The target is a DNA-binding helix-turn-helix protein from Mageeibacillus indolicus.

Target sequence: MGRNKLSDFDKHLRREIATNLNYLMKDMTQKQLSELTGIPASTLSGYLSFRSTPNAEQIKRIAEALNVDHKDIDPRSKSSEEEHEELTKLLEHKFAFDLAIKTTVKLMCELNSVGRQLVLQQAQLLKLTGRYDVCSLMRQDQSE

Starting minibinder: SLERMKMTIFMLLQLLAADPEASDNERGVTQQLMNQFNDLVANGASEEQFRELFDTVLYFYKFAQEGQRERRRARQ

This is the structural model for those sequences.
């Protein structure tokens, strides 16, 4: 039991996987699937009854045994390379005002959590001053 | 490329973390995913591992968007 509670997201994912598995098994029994995958029948029962979530390796074994694509079981895997690329372009556009923004994001990806927090704190300080806002009605470059 | 994928995952996680309409559950999942990203970066993880995280983050983003849309409708 412990303190490990499933989020609503984790429960949703588990339910979708189990729903897909139940549909794809059709007439195959859990014992038959156990023999084909090497996964104990009691473990498979847990997946099919919403009690546990198979990992990526177990999903691949089950897909092979059922002669389906792992994407038919795992809804996370349905995204295409084209979809990844489209999202990437949108996010790069959203953050691509200038080179400094892109470089800052790239550098933050290479920092640990403490380093990223320090960068965030500096950005928050600059924002609080109001002097560096992109659009400011009170900003006057000529006034200094 | 792998660096571009890392940047994309990070940017998406920042948008999720900054969303003022995120529920407590969504904030918790966002933090878990950020922790996973940090672990992958620290351990020099493979492209396959980052791709799996990208897929999970994208799926979660879609889940979070549906939840927010439903909450907005309930407020009408």
């Amino acid at each position: 039991m412990g303190r490990n509670k499933l989020s609503d997201f984790d429960k949703h994912l588990r339910r979708e996987i189990a729903t897909n598995l139940n549909y794809l098994m059709k007439d195959m029994t859990q014992k038959q699937l156990s023999e084909l995958t090497g996964i104990p029948a009691s473990t498979l029962s847990g997946y099919l009854s919403f009690r546990s979530t198979p990992n990526a390796e177990q999903i691949k074994r089950i897909a092979e045994a059922l002669n389906v694509d792992h994407k038919d079981i795992d809804p996370r895997s349905k995204s295409s390379e084209e979809e990844h690329e489209e999202l990437t372009k949108l996010l790069e556009h959203k953050f691509a005002f200038d080179l400094a923004i892109k470089t800052t994001v790239k550098l933050m990806c290479e920092l640990n959590s403490v380093g990223r927090q320090l960068v965030l704190q500096q950005a928050q300080l600059l924002k609080l001053t109001g002097r560096y806002d992109v659009c400011s009605l009170m900003r006057q470059d000529q006034s200094e | 490329s792998l660096e571009r994928m890392k940047m994309t995952i990070f940017m998406l996680l920042q948008l999720l973390a900054a969303d003022p309409e995120a529920s407590d559950n969504e904030r918790g999942v966002t933090q878990q995913l950020m922790n996973q990203f940090n672990d992958l970066v620290a351990n020099g993880a493979s492209e396959e591992q980052f791709r799996e995280l990208f897929d999970t983050v994208l799926y979660f983003y879609k889940f979070a968007q549906e939840g927010q849309r439903e909450r907005r409708r309930a407020r009408q």

All structures and mutation effects here are computational predictions, not measurements.

The first mutant, F54W, outperforms the starting design in silico and becomes the incumbent. On binder helix 3, both the old ring and the new one lie against the target's H84 and L87. Elsewhere, hydrogen bonds from binder T8 to target T88 and from binder D55 to target S79 disappear. The contacts show no obvious gain, though the larger indole may cover this patch more fully.

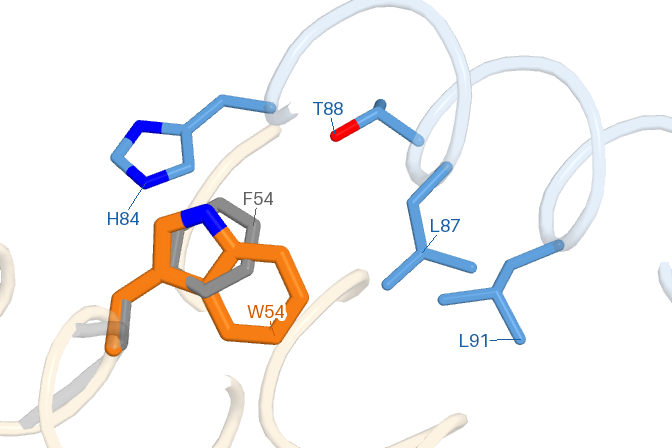
F54W beside target H84, L87, T88 and L91, with the old side chain in gray, the new one in orange and target residues in blue. Each close-up shows one of several predicted models, with close polar atoms joined by dashes; some don't hold up in repeat predictions, and the text doesn't count them.

F10R gives a large predicted loss and is dropped. F10, on binder helix 1, sits among target V105, M108, C109 and R116, while the mutant cannot be placed reliably on the target. Presumably a positive charge is a poor match for a mostly hydrophobic patch that already has an arginine beside it.

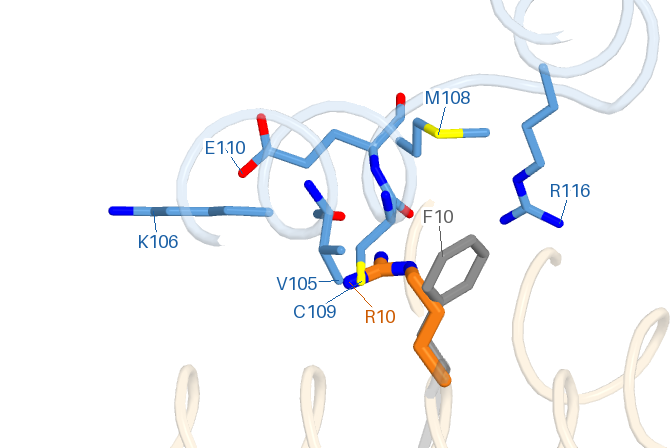
F10R, laid onto the incumbent's pose, near target V105, M108, C109 and R116.

With L58V, the modelled interaction is essentially unchanged, so leucine stays. This helix 3 side chain swaps contact with target H84 for L87. Binder M7 and F37 pick up target C109 and R116, respectively, while binder R4 leaves target T88 and binder D55 loses its hydrogen bond to target H84. These changes may simply cancel.

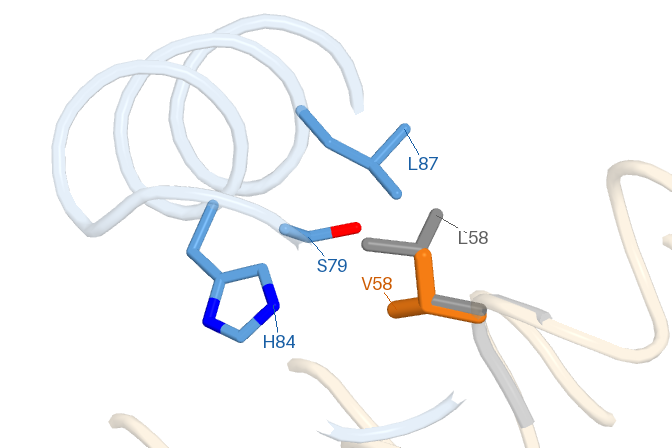
L58V with target S79, H84 and L87.

R51H also comes out about even and is not kept. On helix 3, the arginine forms a salt bridge with target E81 and both touches and hydrogen-bonds to target H84. Histidine manages only a hydrogen bond to E81, which suggests that the arginine's extra contacts contribute little.

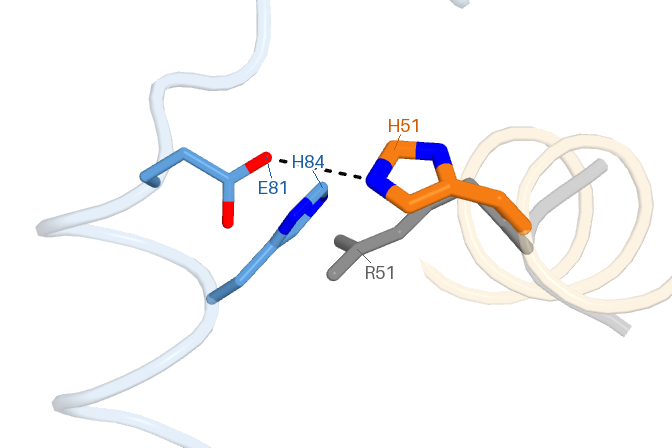
R51H with target E81 and H84.

N25D is favored by the calculation and joins F54W in the incumbent. On binder helix 2, the asparagine only rests against target D8. Aspartate also reaches target S7 and forms a hydrogen bond to the D8 backbone. A carboxylate is a good acceptor for a backbone NH, and that apparently outweighs the repulsion from the nearby D8 side chain.

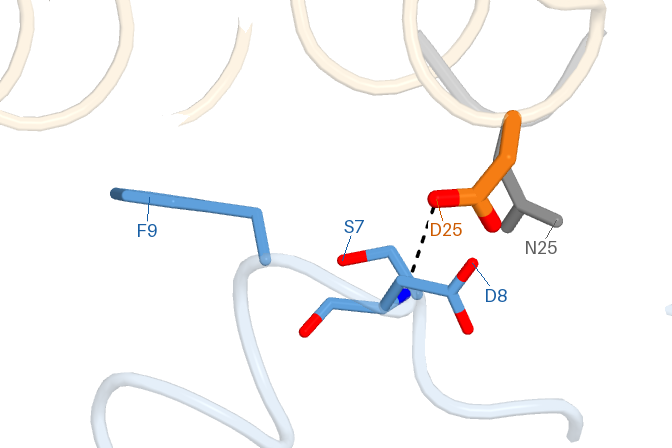
N25D with target S7, D8 and F9.

Y59E makes the modelled interaction weaker, and tyrosine is retained. From helix 3, Y59 nestles among target F9, H12, L13, P75 and R76 and hydrogen-bonds to H12. Glutamate still hydrogen-bonds there but gives up the packing against H12 and L13, and the salt bridge from binder E48 to target K60 also goes. The ring's broad surface seems to supply something a hydrogen bond alone cannot.

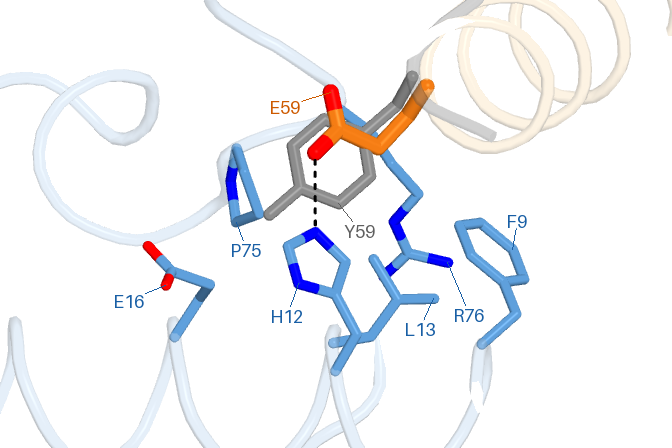
Y59E among target F9, H12, L13, P75 and R76.

F63W makes no appreciable difference in silico, so the incumbent stands. Either aromatic at this helix 3 position touches target D8, F9 and H12. There appears to be room for a bigger ring, but it finds no new partner.

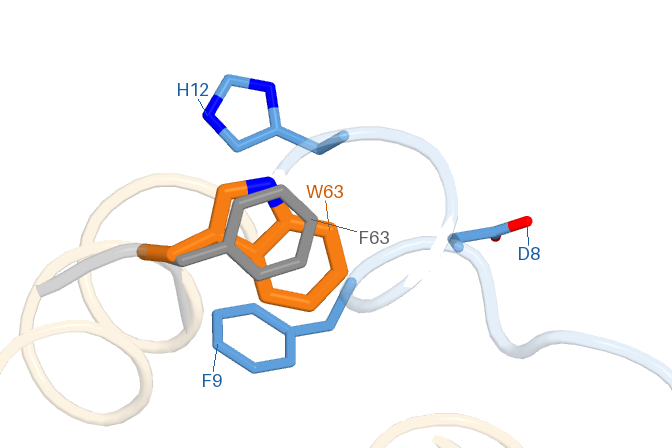
F63W with target D8, F9 and H12.

R4T+D25H underperforms by a wide margin in silico, and neither mutation is kept. On helix 1, R4 makes salt bridges to target E85 and E92 and lies along T88, whereas threonine only grazes T88 and E92. On helix 2, histidine still touches target D8 but loses S7 and the backbone hydrogen bond. Both mutations remove polar interactions, and this mutant cannot apportion the cost between them.

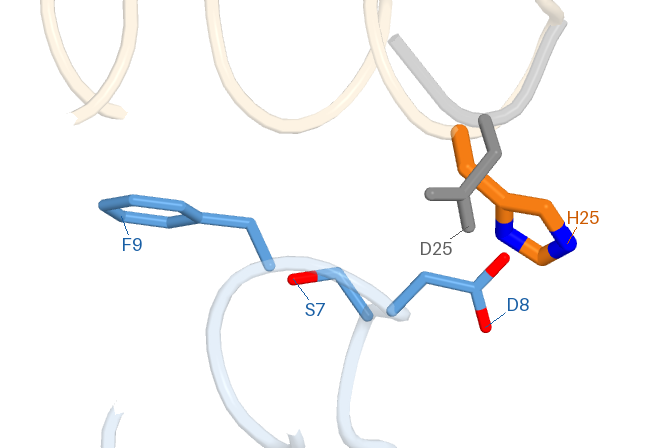
D25H with target S7, D8 and F9.

K62P is strongly disfavored by the calculation and is discarded. The lysine pairs with target E83, while proline has no lasting contact with the target. Proline also lacks the backbone NH that a helix needs, so it may distort helix 3. That would fit the accompanying loss of the links from binder E48 to target K60 and binder D55 to target H84, and it leaves the worth of the lysine's own salt bridge uncertain.

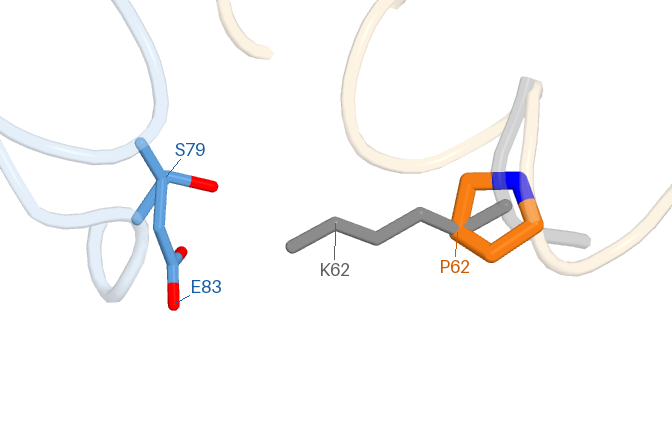
K62P with target S79 and E83.

For F60Y+F63L, both on helix 3, the result is a large predicted loss, and the incumbent is unchanged. Tyrosine touches target F9 just as F60 does. Leucine keeps target F9 and H12 but no longer reaches D8, and neighboring binder Y59 loses its packing against target H12. Since tryptophan is tolerated at 63, removing the ring is a plausible cause, but the added hydroxyl at 60 could also contribute.

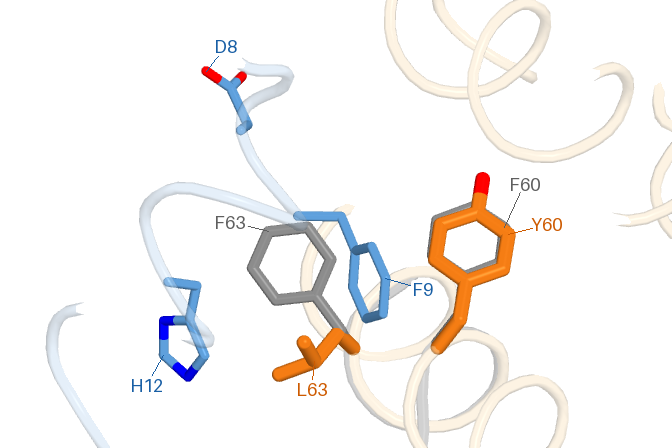
F60Y+F63L with target D8, F9 and H12.

With M11F+L15P, the modelled interaction gets much weaker, so both are dropped. These helix 1 positions face target L91 and F95. Phenylalanine at 11 keeps those partners and trades target E92 for V105, while proline at 15 gives up the leucine's hold on target L91, K94 and F95. Binder W54 also comes away from target L87. Lost hydrophobic contact and a disturbed helix make proline the likelier cause, although neither mutation is tested alone.

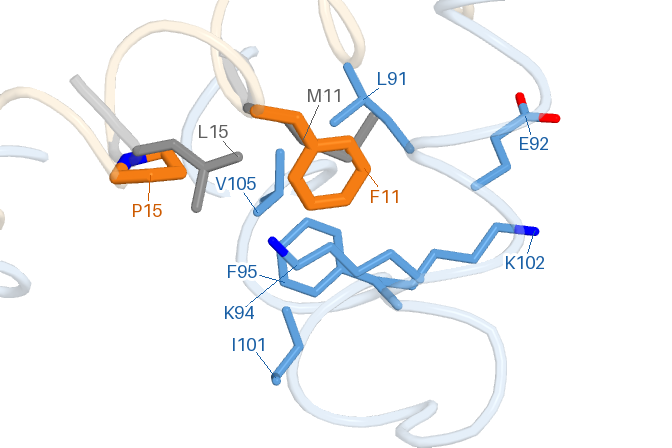
M11F+L15P near target L91, E92, K94, F95 and V105.

D25I underperforms heavily in silico, and aspartate stays. Isoleucine still touches target D8, but it loses S7, and its hydrocarbon side chain cannot hydrogen-bond to the D8 backbone. Removing the like-charge pairing evidently does not compensate, which supports the idea that this helix 2 position is valuable for its hydrogen bond.

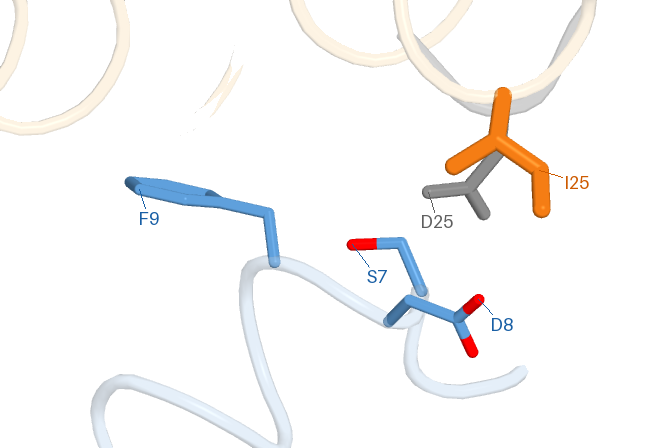
D25I with target S7, D8 and F9.

D55M+G67R brings a predicted gain, and both helix 3 mutations enter the incumbent. Methionine stays against target R76 but gives up the aspartate's hydrogen bond to target H84. That histidine also loses its hydrogen bond with binder R51 and gains one with binder W54. At 67, where glycine has no persistent contact, arginine forms a salt bridge with target D8. The new charge pair is an attractive explanation, and both new residues favor helices more than the old ones, but neither mutation can be credited separately.

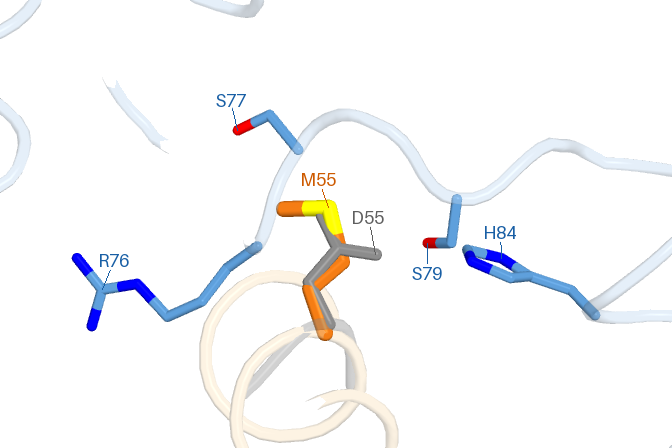
D55M with target R76, S77, S79 and H84.

The calculation strongly disfavors V41I+F63G, which is not carried forward. Position 41, on helix 2, only brushes the target near R116 with either side chain. Glycine at 63 removes the contacts with target D8, F9 and H12, and nearby, binder Y59 loses its grip on H12 and binder R67 its salt bridge to D8. This points toward the missing ring and perhaps a floppier helix 3, though V41I cannot be ruled out.

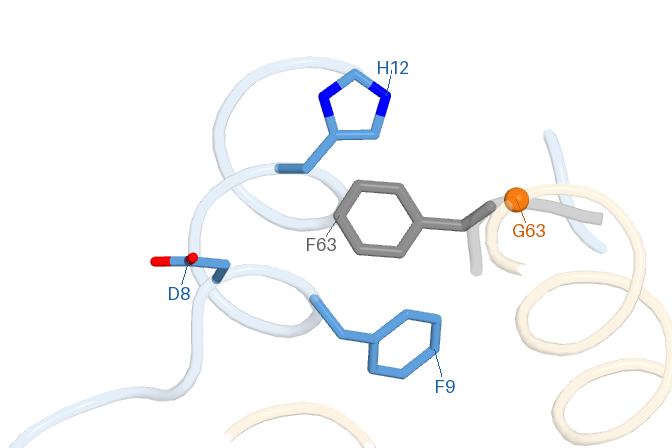
F63G with target D8, F9 and H12.

F60M leads to a predicted loss, so phenylalanine remains. Both side chains touch target F9 from helix 3, and binder Y59 even gains a hydrogen bond to target E16. The contacts do not explain the result, though a rigid ring may fit against F9 better than a flexible chain.

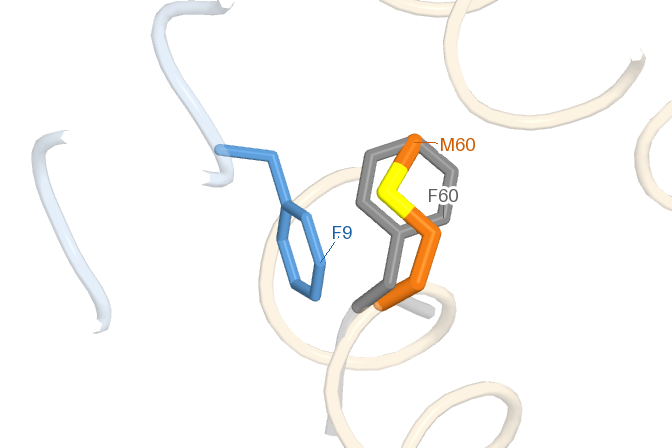
F60M with target F9.

R4E weakens the modelled interaction and is set aside. The salt bridges from helix 1 to target E85 and E92 vanish along with the T88 contact, and glutamate finds no stable partner on this acidic surface. Binder T8, M11 and R51 also lose their links to target T88, E92 and E81, respectively, so the arginine may help seat the binder more broadly.

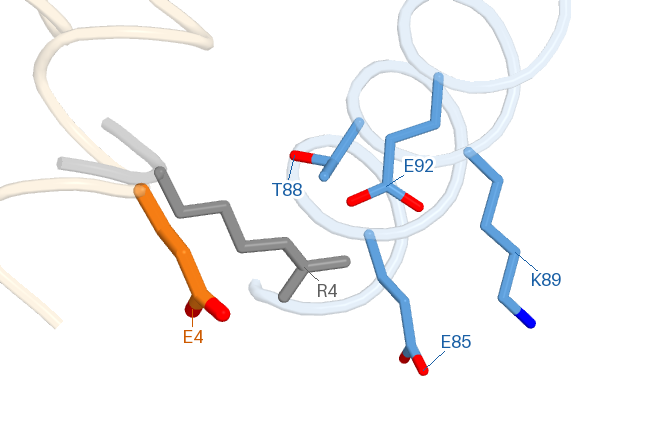
R4E with target E85, T88, K89 and E92.

R4N likewise underperforms in silico, leaving arginine in place. The neutral asparagine also fails to engage the target, and the same binder T8, M11 and R51 contacts go. A new salt bridge from binder E3 to target K106 does not make up for this. Since neutral and acidic replacements both fall short, the likely common cause is the absence of a long, positive side chain.

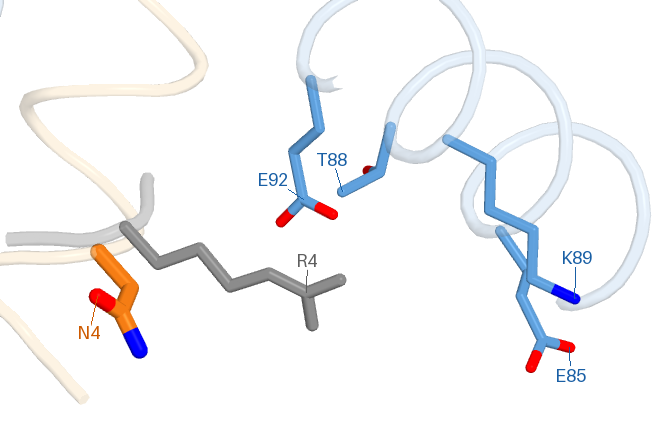
R4N with target E85, T88, K89 and E92.

The best design overall is N25D+F54W+D55M+G67R. It far outperforms the starting minibinder in silico, and its interface is predicted with confidence.

Final sequence: SLERMKMTIFMLLQLLAADPEASDDERGVTQQLMNQFNDLVANGASEEQFRELWMTVLYFYKFAQERQRERRRARQ

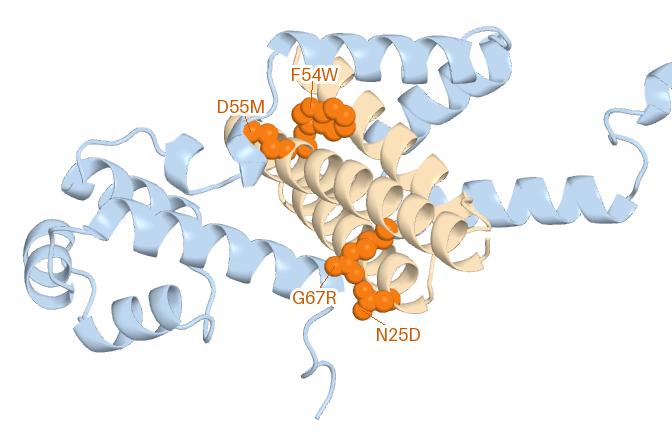
The whole final complex, with the target in pale blue, the binder in pale orange and the side chains changed by N25D+F54W+D55M+G67R as orange spheres.

Against this target, the predictions favor an aromatic cluster at binder positions 59, 60 and 63, gathered around target F9 and H12: tyrosine at 59, phenylalanine at 60, and phenylalanine or tryptophan at 63. They also favor tryptophan at 54 against target H84 and L87, and phenylalanine at 10 against target V105 and C109. Hydrophobic side chains at 11 and 15, facing target L91, are probably worth keeping too.

Among the polar positions, the calculation prefers arginine at 4 for target E85 and E92, and aspartate at 25 for the backbone of target D8. Methionine at 55 and arginine at 67 are favored as a pair, while 51 and 58 tolerate the substitutions tried. The things to avoid are charge at 10 or 59, a short or acidic residue at 4, a hydrophobic one at 25, non-aromatic replacements in the cluster, and probably proline within the contacting helices.